The target is the enhancer of rudimentary homolog from Oppiidae, possibly one domain of it, and the binder is a 91-residue miniprotein.

Target sequence: MAQTAHTVLLVQASGLDTRQYSDYDSLNDALQGICHMYEQHLKKMFPKDTEIQYDLSQLFEYIDALTDLSLLVFKRATHSYAPQTKEWIKEKLYMLLRTDTNKSDG
Starting binder sequence: QLRDRLRSPLPLNPVEAIIRLGPKVPDFFDGDPELIADWIEDAKRNYGWEGSVDDIIESFRRQARENPDKREDYERSARLLEAAKRVLEAQ

The predicted pose of the binder on its target:
């Protein structure tokens, strides 16, 4: 039974005692998980707000403030996990999250 | 009151993500057809996608014809989707 690209998220917010990991069934789920992590951070900072609003630059500032953020993406061809950097993650999030309306406006 | 647009742009369906990426498919997936195949399998298994990879390929080829300034980019995406299709067929 083939599995989608299993992905491990590694986060270090500050000192070494803040290192944690999460695993996801796919890269897509892991990328959504990073957004969810930021949303949980916002809920802690603004607990009375019932609706969370942010833009891509705010997300990237949060990511930049983390001491480390990386993904380990399973590759079936090599049967191994490929590490991906914070900069790689930001690039993928940018491609997925940007507003892409200029093509259809003509 | 309106929900943040960032949550709205992240697709729940991995195939919708591929279609939205359009001419950026090769850059997003680092040219890896196996990762694209994984996303298509995820869509079929976990999101109930019943479409055809051939339809996506033809859509990218149509976009190449309709957008000459991005013709090469869409053709690259179509070729990578063809490679992903072959990965799926070999499983």
């Amino acid at each position: 039974m083939a599995q989608t690209a299993h992905t491990v998220l590694l986060v270090q917010a500050s000192g070494l005692d803040t290192r944690q990991y999460s695993d996801y069934d796919s890269l897509n789920d892991a990328l959504q998980g990073i957004c969810h992590m930021y949303e949980q951070h916002l809920k802690k900072m603004f607990p009375k707000d019932t609706e969370i609003q942010y833009d891509l630059s705010q997300l990237f500032e949060y990511i930049d403030a983390l001491t480390d953020l990386s993904l380990l993406v399973f590759k079936r061809a090599t049967h191994s996990y490929a590490p991906q950097t914070k900069e790689w993650i930001k690039e993928k999030l940018y491609m997925l999250l940007r507003t892409d309306t200029n093509k259809s406006d003509g | 009151q309106l929900r943040d647009r960032l949550r709205s742009p992240l697709p729940l369906n991995p195939v919708e993500a591929i279609i939205r990426l359009g001419p950026k498919v090769p850059d997003f997936f680092d040219g890896d057809p196996e990762l694209i195949a994984d996303w298509i399998e995820d869509a079929k298994r976990n999101y109930g996608w019943e479409g055809s990879v051939d339809d996506i390929i033809e859509s990218f080829r149509r976009q190449a014809r309709e957008n000459p300034d991005k013709r090469e980019d869409y053709e690259r995406s179509a070729r990578l989707l063809e490679a992903a299709k072959r990965v799926l067929e070999a499983q």

No assay was run; the structures and every effect on binding are model predictions. Each mutant was made from the best design so far and replaced it only if predicted to bind better.

The first mutant was P11I+F28V+D42N. In the starting design, P11, in a loop, only grazed the target's Q32. F28, in helix 2, lay against the target's K92, M95 and L96, and its backbone hydrogen-bonded to K92. D42, in helix 3, sat near the target's D29, like charge beside like. The P11I+F28V+D42N variant probably bound far less strongly, so the starting design remained the best design so far. The model gave no reliable pose, so no new contacts can be read. Valine's smaller, non-aromatic side chain at 28 may have contributed, but the three substitutions were not separated.

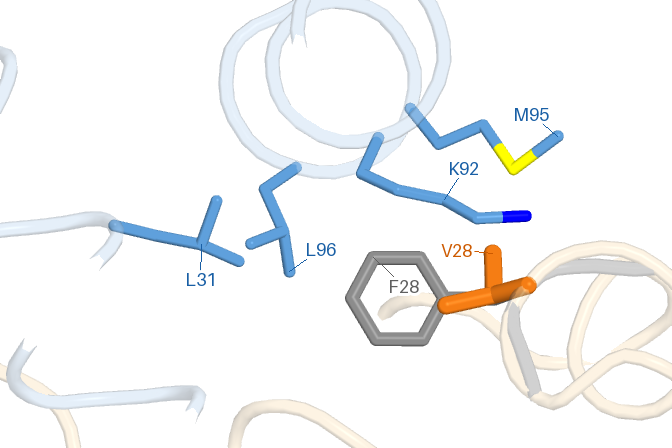
F28V is laid onto the earlier design's pose, with the old side chain gray, the new one orange and the target's L31, K92, M95 and L96 blue. Here and below, any dashes link polar atoms that lie close in one sampled model; a bond that most other predictions lack is treated as absent in the text.

The next mutant, P14R+F28R, changed F28 again, along with P14 at helix 1, which touched the target's N28 only lightly. In the presence of P14R+F28R, predicted binding to the target appeared greatly diminished, and the mutant was dropped. Again no dependable pose emerged. An arginine at 28 would bring positive charge towards the target's K92, which is a plausible part of the loss.

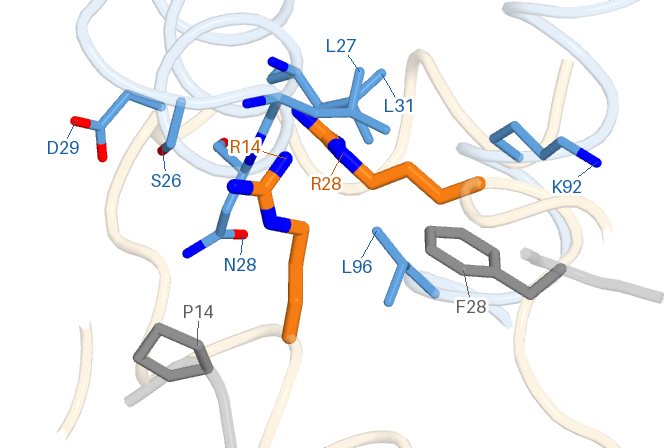
F28R and P14R are laid onto the earlier design's pose, near the target's S26, L27, N28, D29, L31, K92 and L96.

K24Q+I36L+A83E came next. K24, in helix 2, lightly touched the target's R98, while I36 in helix 3 and A83 in helix 5 had no steady target contact. With K24Q+I36L+A83E, predicted binding came out stronger than for the starting design, and this mutant became the best design so far. Q24 made light contact with the target's M95 and R98, and positions 36 and 83 still touched nothing steadily. Elsewhere, the binder's L35 now met the target's L27, and D38 met A5. Removing a positive charge near R98 may have helped.

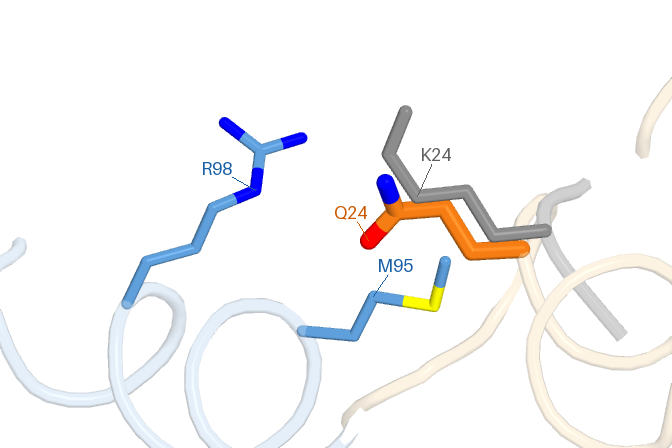
K24Q is shown with the target's M95 and R98.

D32F+D42V+R45L altered three polar positions. D32, in a loop, formed a salt bridge with the target's K75. D42 now hydrogen-bonded to the target's S26, though still close to D29, and R45, in helix 3, brushed M1. The predicted change in binding for D32F+D42V+R45L was a decrease, and the substitutions were not kept. F32 and V42 kept only light contacts, L45 had none, and the pose shifted. The binder's W39 moved from the target's L27 to L31, L35 lost L27, and Y47 gained a hydrogen bond to Q32. Losing the negative charge opposite K75 probably mattered.

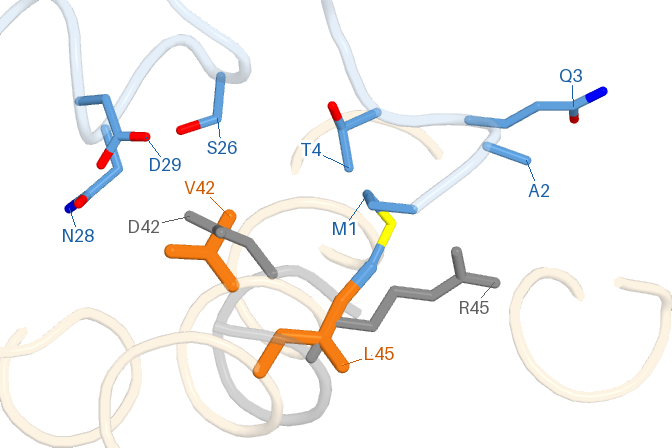
D42V and R45L are shown near the target's M1, A2, Q3, T4, S26, N28 and D29.

In R5L+L35F+R45Q, the loop residue R5 started without steady target contact, L35 in helix 3 lay on the target's L27, and R45 brushed M1. R5L+L35F+R45Q was predicted to be unfavorable for binding, and the best design so far stood. L5 now rested on the target's Q53, and F35 reached both L27 and V73, while Q45 touched nothing steadily. The binder's L10 gained L31, L96 and L97; D38 lost A5, and D42 no longer sat close to D29. The added nonpolar contacts do not explain the weaker prediction.

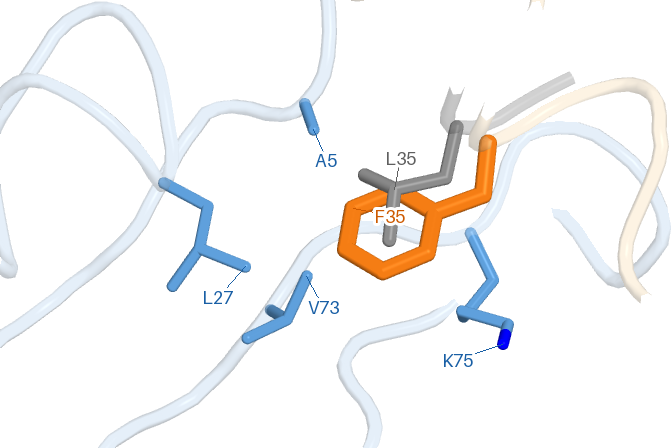
L35F is shown among the target's A5, L27, V73 and K75.

P14H+F28H+D42Y returned to three positions already described: P14 beside the target's N28, F28 on K92, M95 and L96, and D42 bonded to S26 near D29. Carrying P14H+F28H+D42Y, the binder was, in relation to the best design so far, severely impaired in predicted binding, and it was set aside. The interface could not be placed with confidence. Histidine is aromatic but smaller and more polar than phenylalanine, which may suit this nonpolar contact poorly.

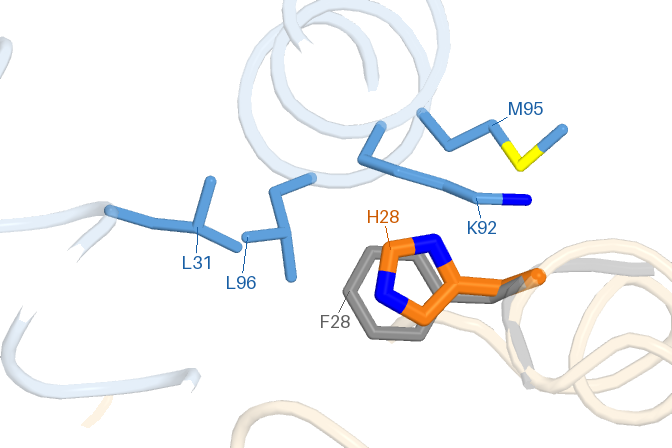
F28H is laid onto the earlier design's pose, facing the target's L31, K92, M95 and L96.

D4Q+D32S replaced two loop aspartates. D4 had no steady target contact at this stage; D32 held its salt bridge with the target's K75. The D4Q+D32S variant probably bound far less strongly, and neither substitution was carried forward. No pose could be trusted. Serine is uncharged and cannot replace the salt bridge to K75, a likely contributor.

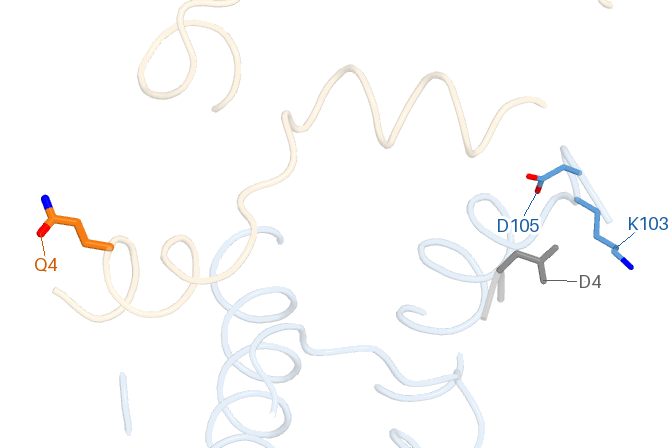
D4Q is laid onto the earlier design's pose, near the target's K103 and D105.

L10I+D55E+E83R followed. L10, in a loop, lay against the target's Q32 and C35, while D55 in helix 4 and E83 in helix 5 touched nothing steadily. In the presence of L10I+D55E+E83R, predicted binding appeared greatly diminished, and the design before it was retained. No believable pose was returned. The contacts do not explain so large a loss, since isoleucine is as nonpolar as leucine and the other two positions lay off the interface.

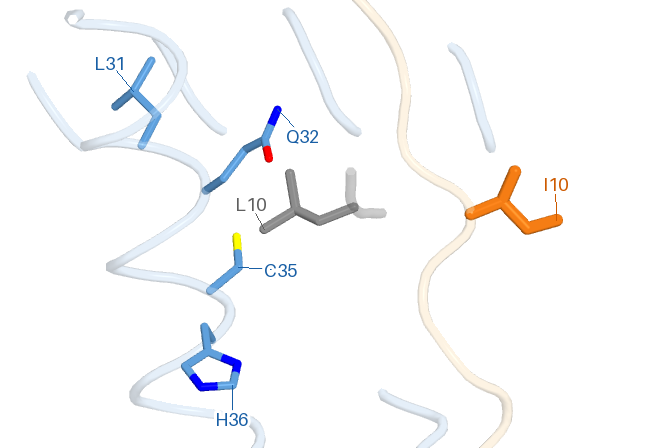
L10I is laid onto the earlier design's pose, with the target's L31, Q32, C35 and H36.

L10F+A43G changed position 10 once more, together with A43, a helix 3 residue without steady target contact. With L10F+A43G, predicted binding came out stronger than for the best design so far, so the mutant took its place, carrying F10 and G43 forward. F10 lay against the target's L97 instead of Q32 and C35, and G43 remained out of contact. A larger nonpolar side chain against L97 may have helped, but the share due to A43G is unknown.

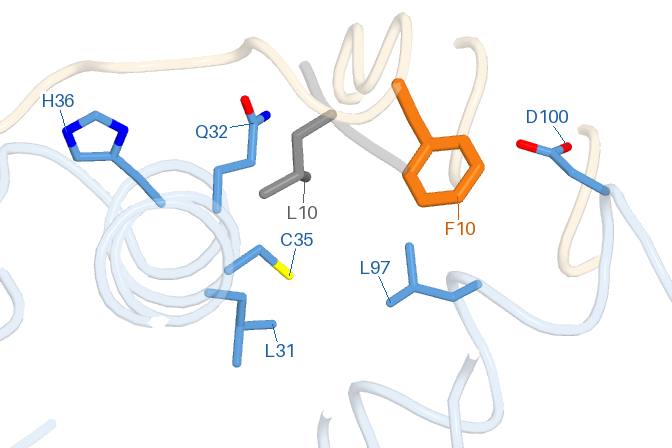
L10F is shown near the target's L31, Q32, C35, H36, L97 and D100.

F10L+V25A+Q63A put leucine back at position 10, where F10 had met the target's L97. V25 in helix 2 and Q63 in helix 4 had no steady target contact. The predicted change in binding for F10L+V25A+Q63A was a decrease, and F10 stayed in the best design so far. L10 touched more of the target than F10 had, reaching L31, Q32, L96 and L97, while A25 and A63 touched nothing steadily. The contacts therefore leave the result unexplained.

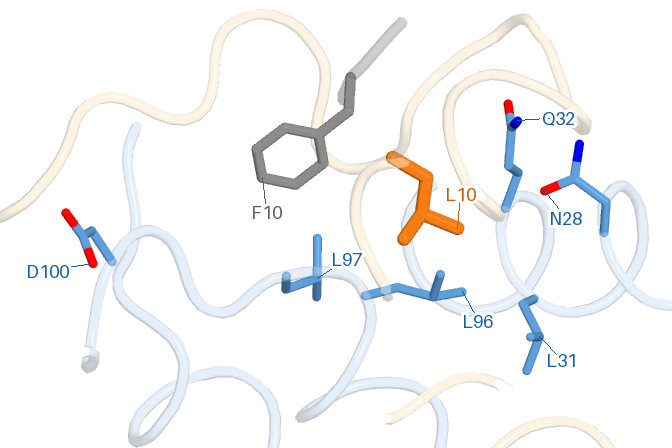
F10L is shown with the target's N28, L31, Q32, L96, L97 and D100.

I19E+D30L paired I19, a helix 1 residue without steady target contact, with D30, a loop residue that hydrogen-bonded to the target's W88 and formed a salt bridge with K92. I19E+D30L was predicted to be highly unfavorable for binding, and it was not adopted. The model found no secure pose. Leucine can make neither of D30's polar interactions, which probably accounts for part of the loss.

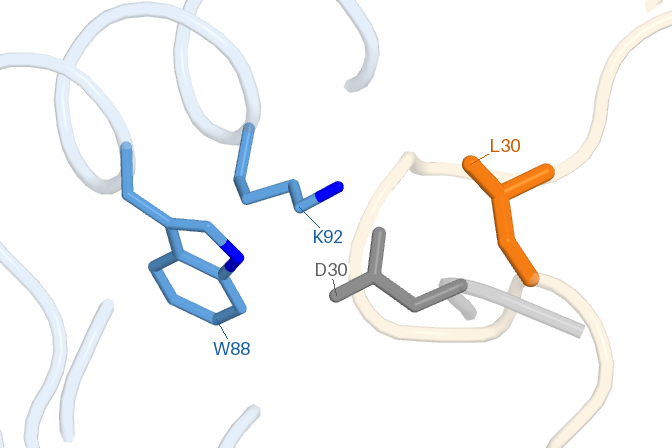
D30L is laid onto the earlier design's pose, beside the target's W88 and K92.

R3F+R5L+L35R changed two loop arginines without steady target contact and L35, which lay on the target's L27. Carrying R3F+R5L+L35R, the binder was, in relation to the best design so far, severely impaired in predicted binding, and it went no further. Its placement was too uncertain to read. A charged arginine facing the nonpolar L27 is a plausible contributor.

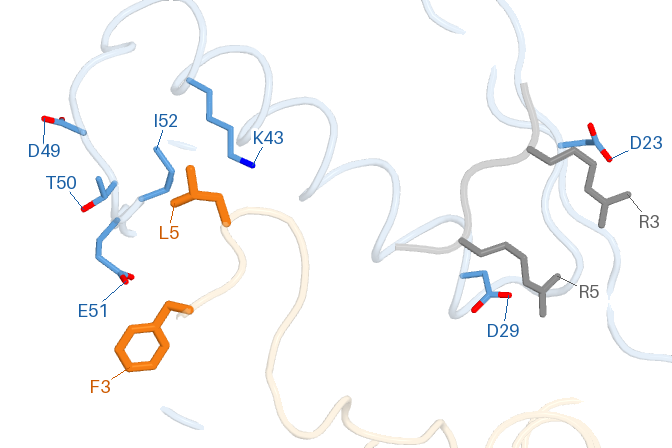
R5L and R3F are laid onto the earlier design's pose, near the target's D23, D29, K43, D49, T50, E51 and I52.

P9D+Y47R joined the loop residue P9, which grazed the target's Y54, to Y47 in helix 3, which hydrogen-bonded to D29. The P9D+Y47R variant probably bound far less strongly, so both original residues were retained. D9 lost its contact and the pose shifted, yet R47 formed a salt bridge with the target's D29. That gain evidently did not compensate, and the contacts do not show why the loss was so large.

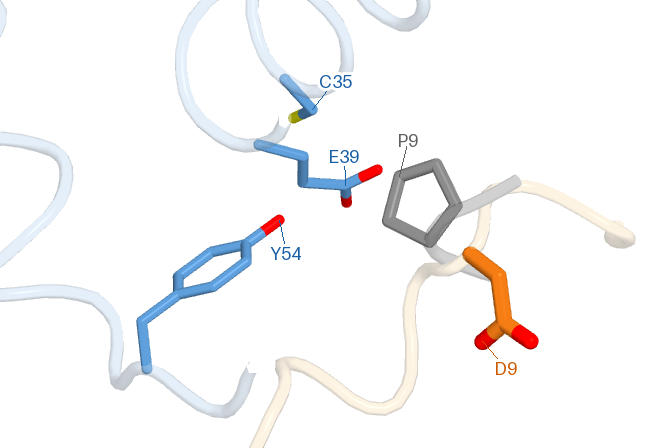
P9D is shown near the target's C35, E39 and Y54.

F10L+I18L+V25A again exchanged F10, which lay on the target's L97, and V25; the helix 1 residue I18, like V25, had no steady target contact. In the presence of F10L+I18L+V25A, predicted binding to the target appeared enhanced, and the mutant became the best design so far. L10 met the target's Q32 and L97, and the pose shifted. The binder's P14 now lay on N28, D38 reached Q3, and E41 reached T4. F10L and V25A had also featured in the weaker mutant with Q63A, so the contrast turns on I18L versus Q63A, neither of which touched the target steadily.

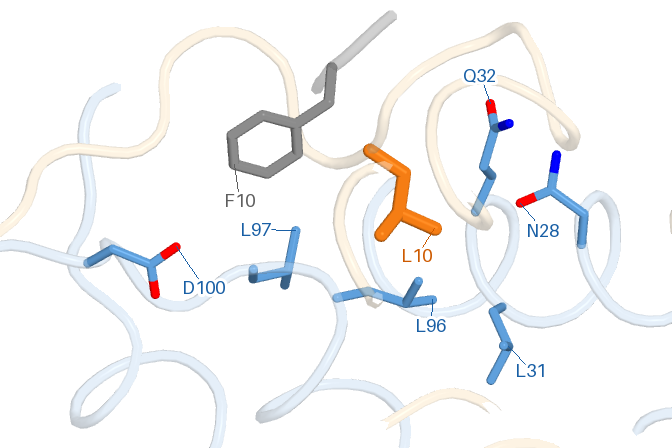
F10L is shown with the target's N28, L31, Q32, L96, L97 and D100.

D4N+Q24F+D38E changed three residues that now all met the target. D4 lay against T99, Q24 hydrogen-bonded to R98, and D38, in helix 3, touched Q3, T4 and A5 and formed a salt bridge with R76. With D4N+Q24F+D38E, predicted binding came out far weaker than for the best design so far, which was left unchanged. N4 lost its contact, and F24 lay on R98 without the hydrogen bond. E38 kept the salt bridge and gained a side-chain hydrogen bond to A5's backbone, but lost Q3. Elsewhere, the binder's P11 backbone bonded to Q32 and R45 to A2's backbone, while E41 lost T4 and Q91 lost its hydrogen bond to R76. Losing a polar partner for R98 may have contributed.

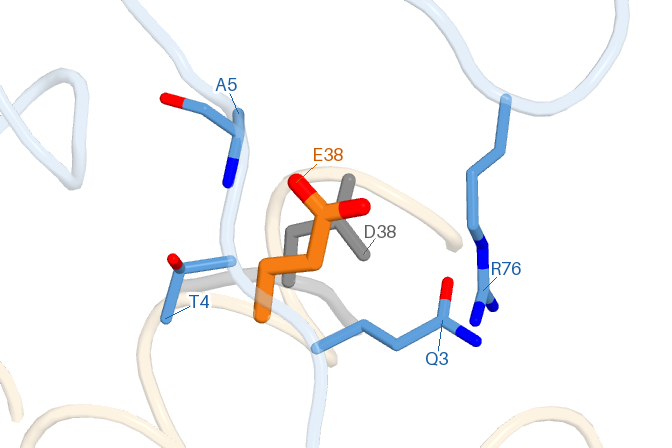
D38E is shown with the target's Q3, T4, A5 and R76.

R5Q+L6R+F28V included R5, lightly touching the target's Q53 and Y54, and L6, whose backbone bonded to Y54's backbone while its side chain met Y54, L56 and L97. F28 was still on K92, M95 and L96. The predicted change in binding for R5Q+L6R+F28V was a decrease, and none of the three was kept. R6 lost all steady contact, Q5 brushed Q53, and V28 held M95 and L96 but lost K92, including the backbone bond. The binder's L12 and Y47 both gained contacts with Q32. A charged arginine is probably a poor replacement for leucine against these largely nonpolar neighbors.

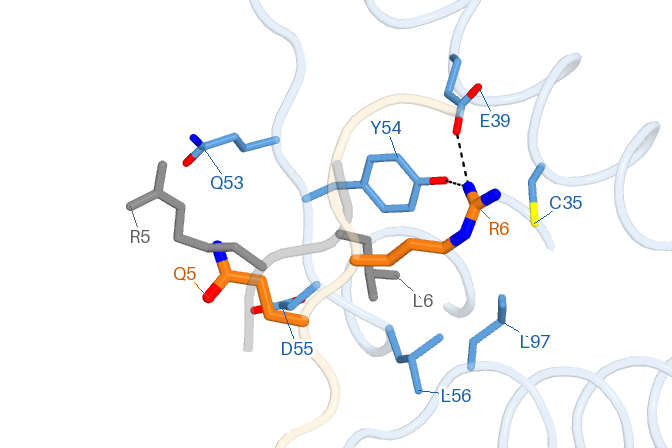
L6R and R5Q are shown with the target's C35, E39, Q53, Y54, D55, L56 and L97.

E41M+Y47W+V87I touched E41, in helix 3 against the target's A2 and T4; Y47, bonded to D29; and V87, in helix 5, brushing R76. E41M+Y47W+V87I was predicted to be neutral for binding, and the best design so far was kept. M41 met Q3 and T4, W47 only grazed N28 and Q32, and I87 still brushed R76. The binder's Q91 lost its bond to R76. The nonpolar contact at 41 may have offset some lost polar ones.

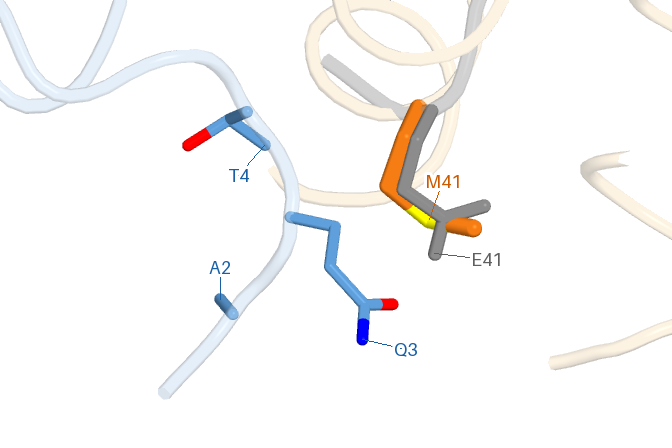
E41M is shown with the target's A2, Q3 and T4.

D32H+E34L+D38S removed three acidic side chains. D32 paired with the target's K75, and D38 paired with R76 while touching Q3, T4 and A5. E34, in helix 3, lay on R76 and A77 and hydrogen-bonded through its side chain to A77's backbone. Carrying D32H+E34L+D38S, the binder was, in relation to the best design so far, severely impaired in predicted binding, and it was rejected. No firm pose was available. Less negative charge facing K75 and R76 is the likeliest reason.

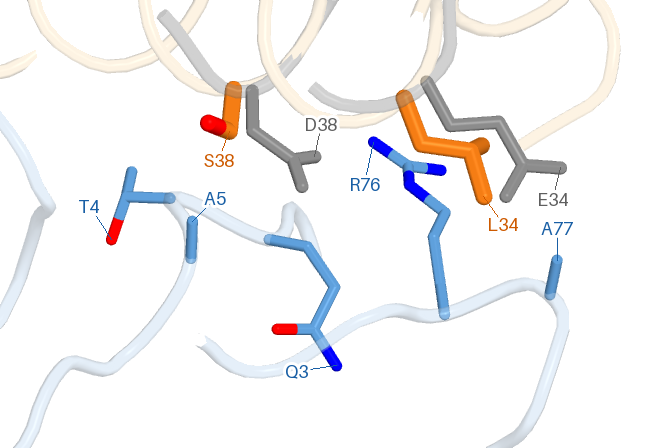
D38S and E34L are laid onto the earlier design's pose, near the target's Q3, T4, A5, R76 and A77.

F28H+Q91R tried histidine at 28 again, with F28 contacting K92, M95 and L96 as before, and changed Q91, a loop residue hydrogen-bonded to the target's R76. The F28H+Q91R variant probably bound far less strongly, and the best design so far was unchanged. The pose was again unreliable. The smaller, more polar ring at 28 and a positive charge near R76 may both have hurt.

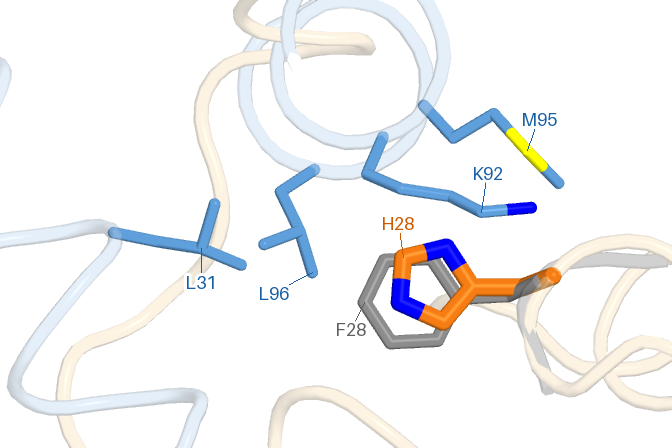
F28H is laid onto the earlier design's pose, facing the target's L31, K92, M95 and L96.

The overall best was therefore the F10L+I18L+V25A mutant, which also carried K24Q, I36L, A43G and A83E. It was predicted to bind far better than the starting design.

Final binder sequence: QLRDRLRSPLPLNPVEALIRLGPQAPDFFDGDPELLADWIEDGKRNYGWEGSVDDIIESFRRQARENPDKREDYERSARLLEEAKRVLEAQ

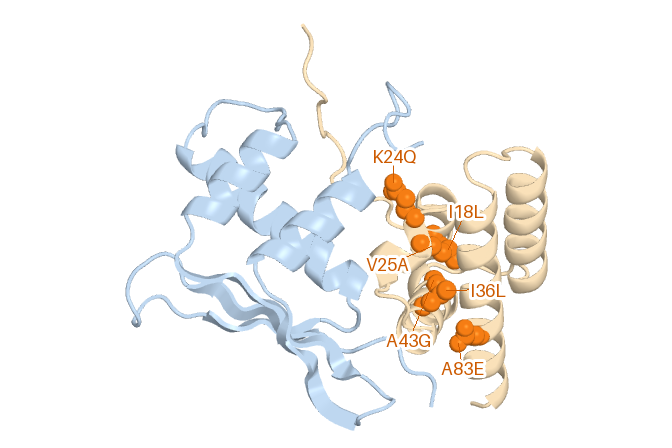
The whole final complex is shown with the target pale blue, the binder pale orange and the side chains that differ from the start as orange spheres.

The predictions favored a binder that sets acidic side chains against this target's basic patch and nonpolar ones against its greasy surfaces. D30 faced W88 and K92, D32 faced K75, and E34 and D38 faced R76 and its neighbors; every mutant that changed any of them was predicted to be weaker, though always with other substitutions present. Even D38E, which kept the charge, came in a much weaker mutant. At 28, a large nonpolar aromatic looked best: valine, arginine and histidine all appeared only in weaker mutants. L6 and L35 also seemed to need nonpolar side chains, and arginine is best avoided at both; phenylalanine at 35 fared poorly too, in company. Position 10 accepted leucine or phenylalanine depending on its companions, while isoleucine appeared only in a much weaker mutant. At 24, uncharged, polar glutamine near R98 was favored over lysine, and phenylalanine there was part of a failure. Positions 41 and 47 looked more tolerant, since methionine and tryptophan together left the prediction about level, but arginine at 47 did not pay despite its salt bridge. Finally, several substitutions in the improved mutants lay away from the target, so contacts alone do not account for the gains, and single substitutions would be needed to assign credit.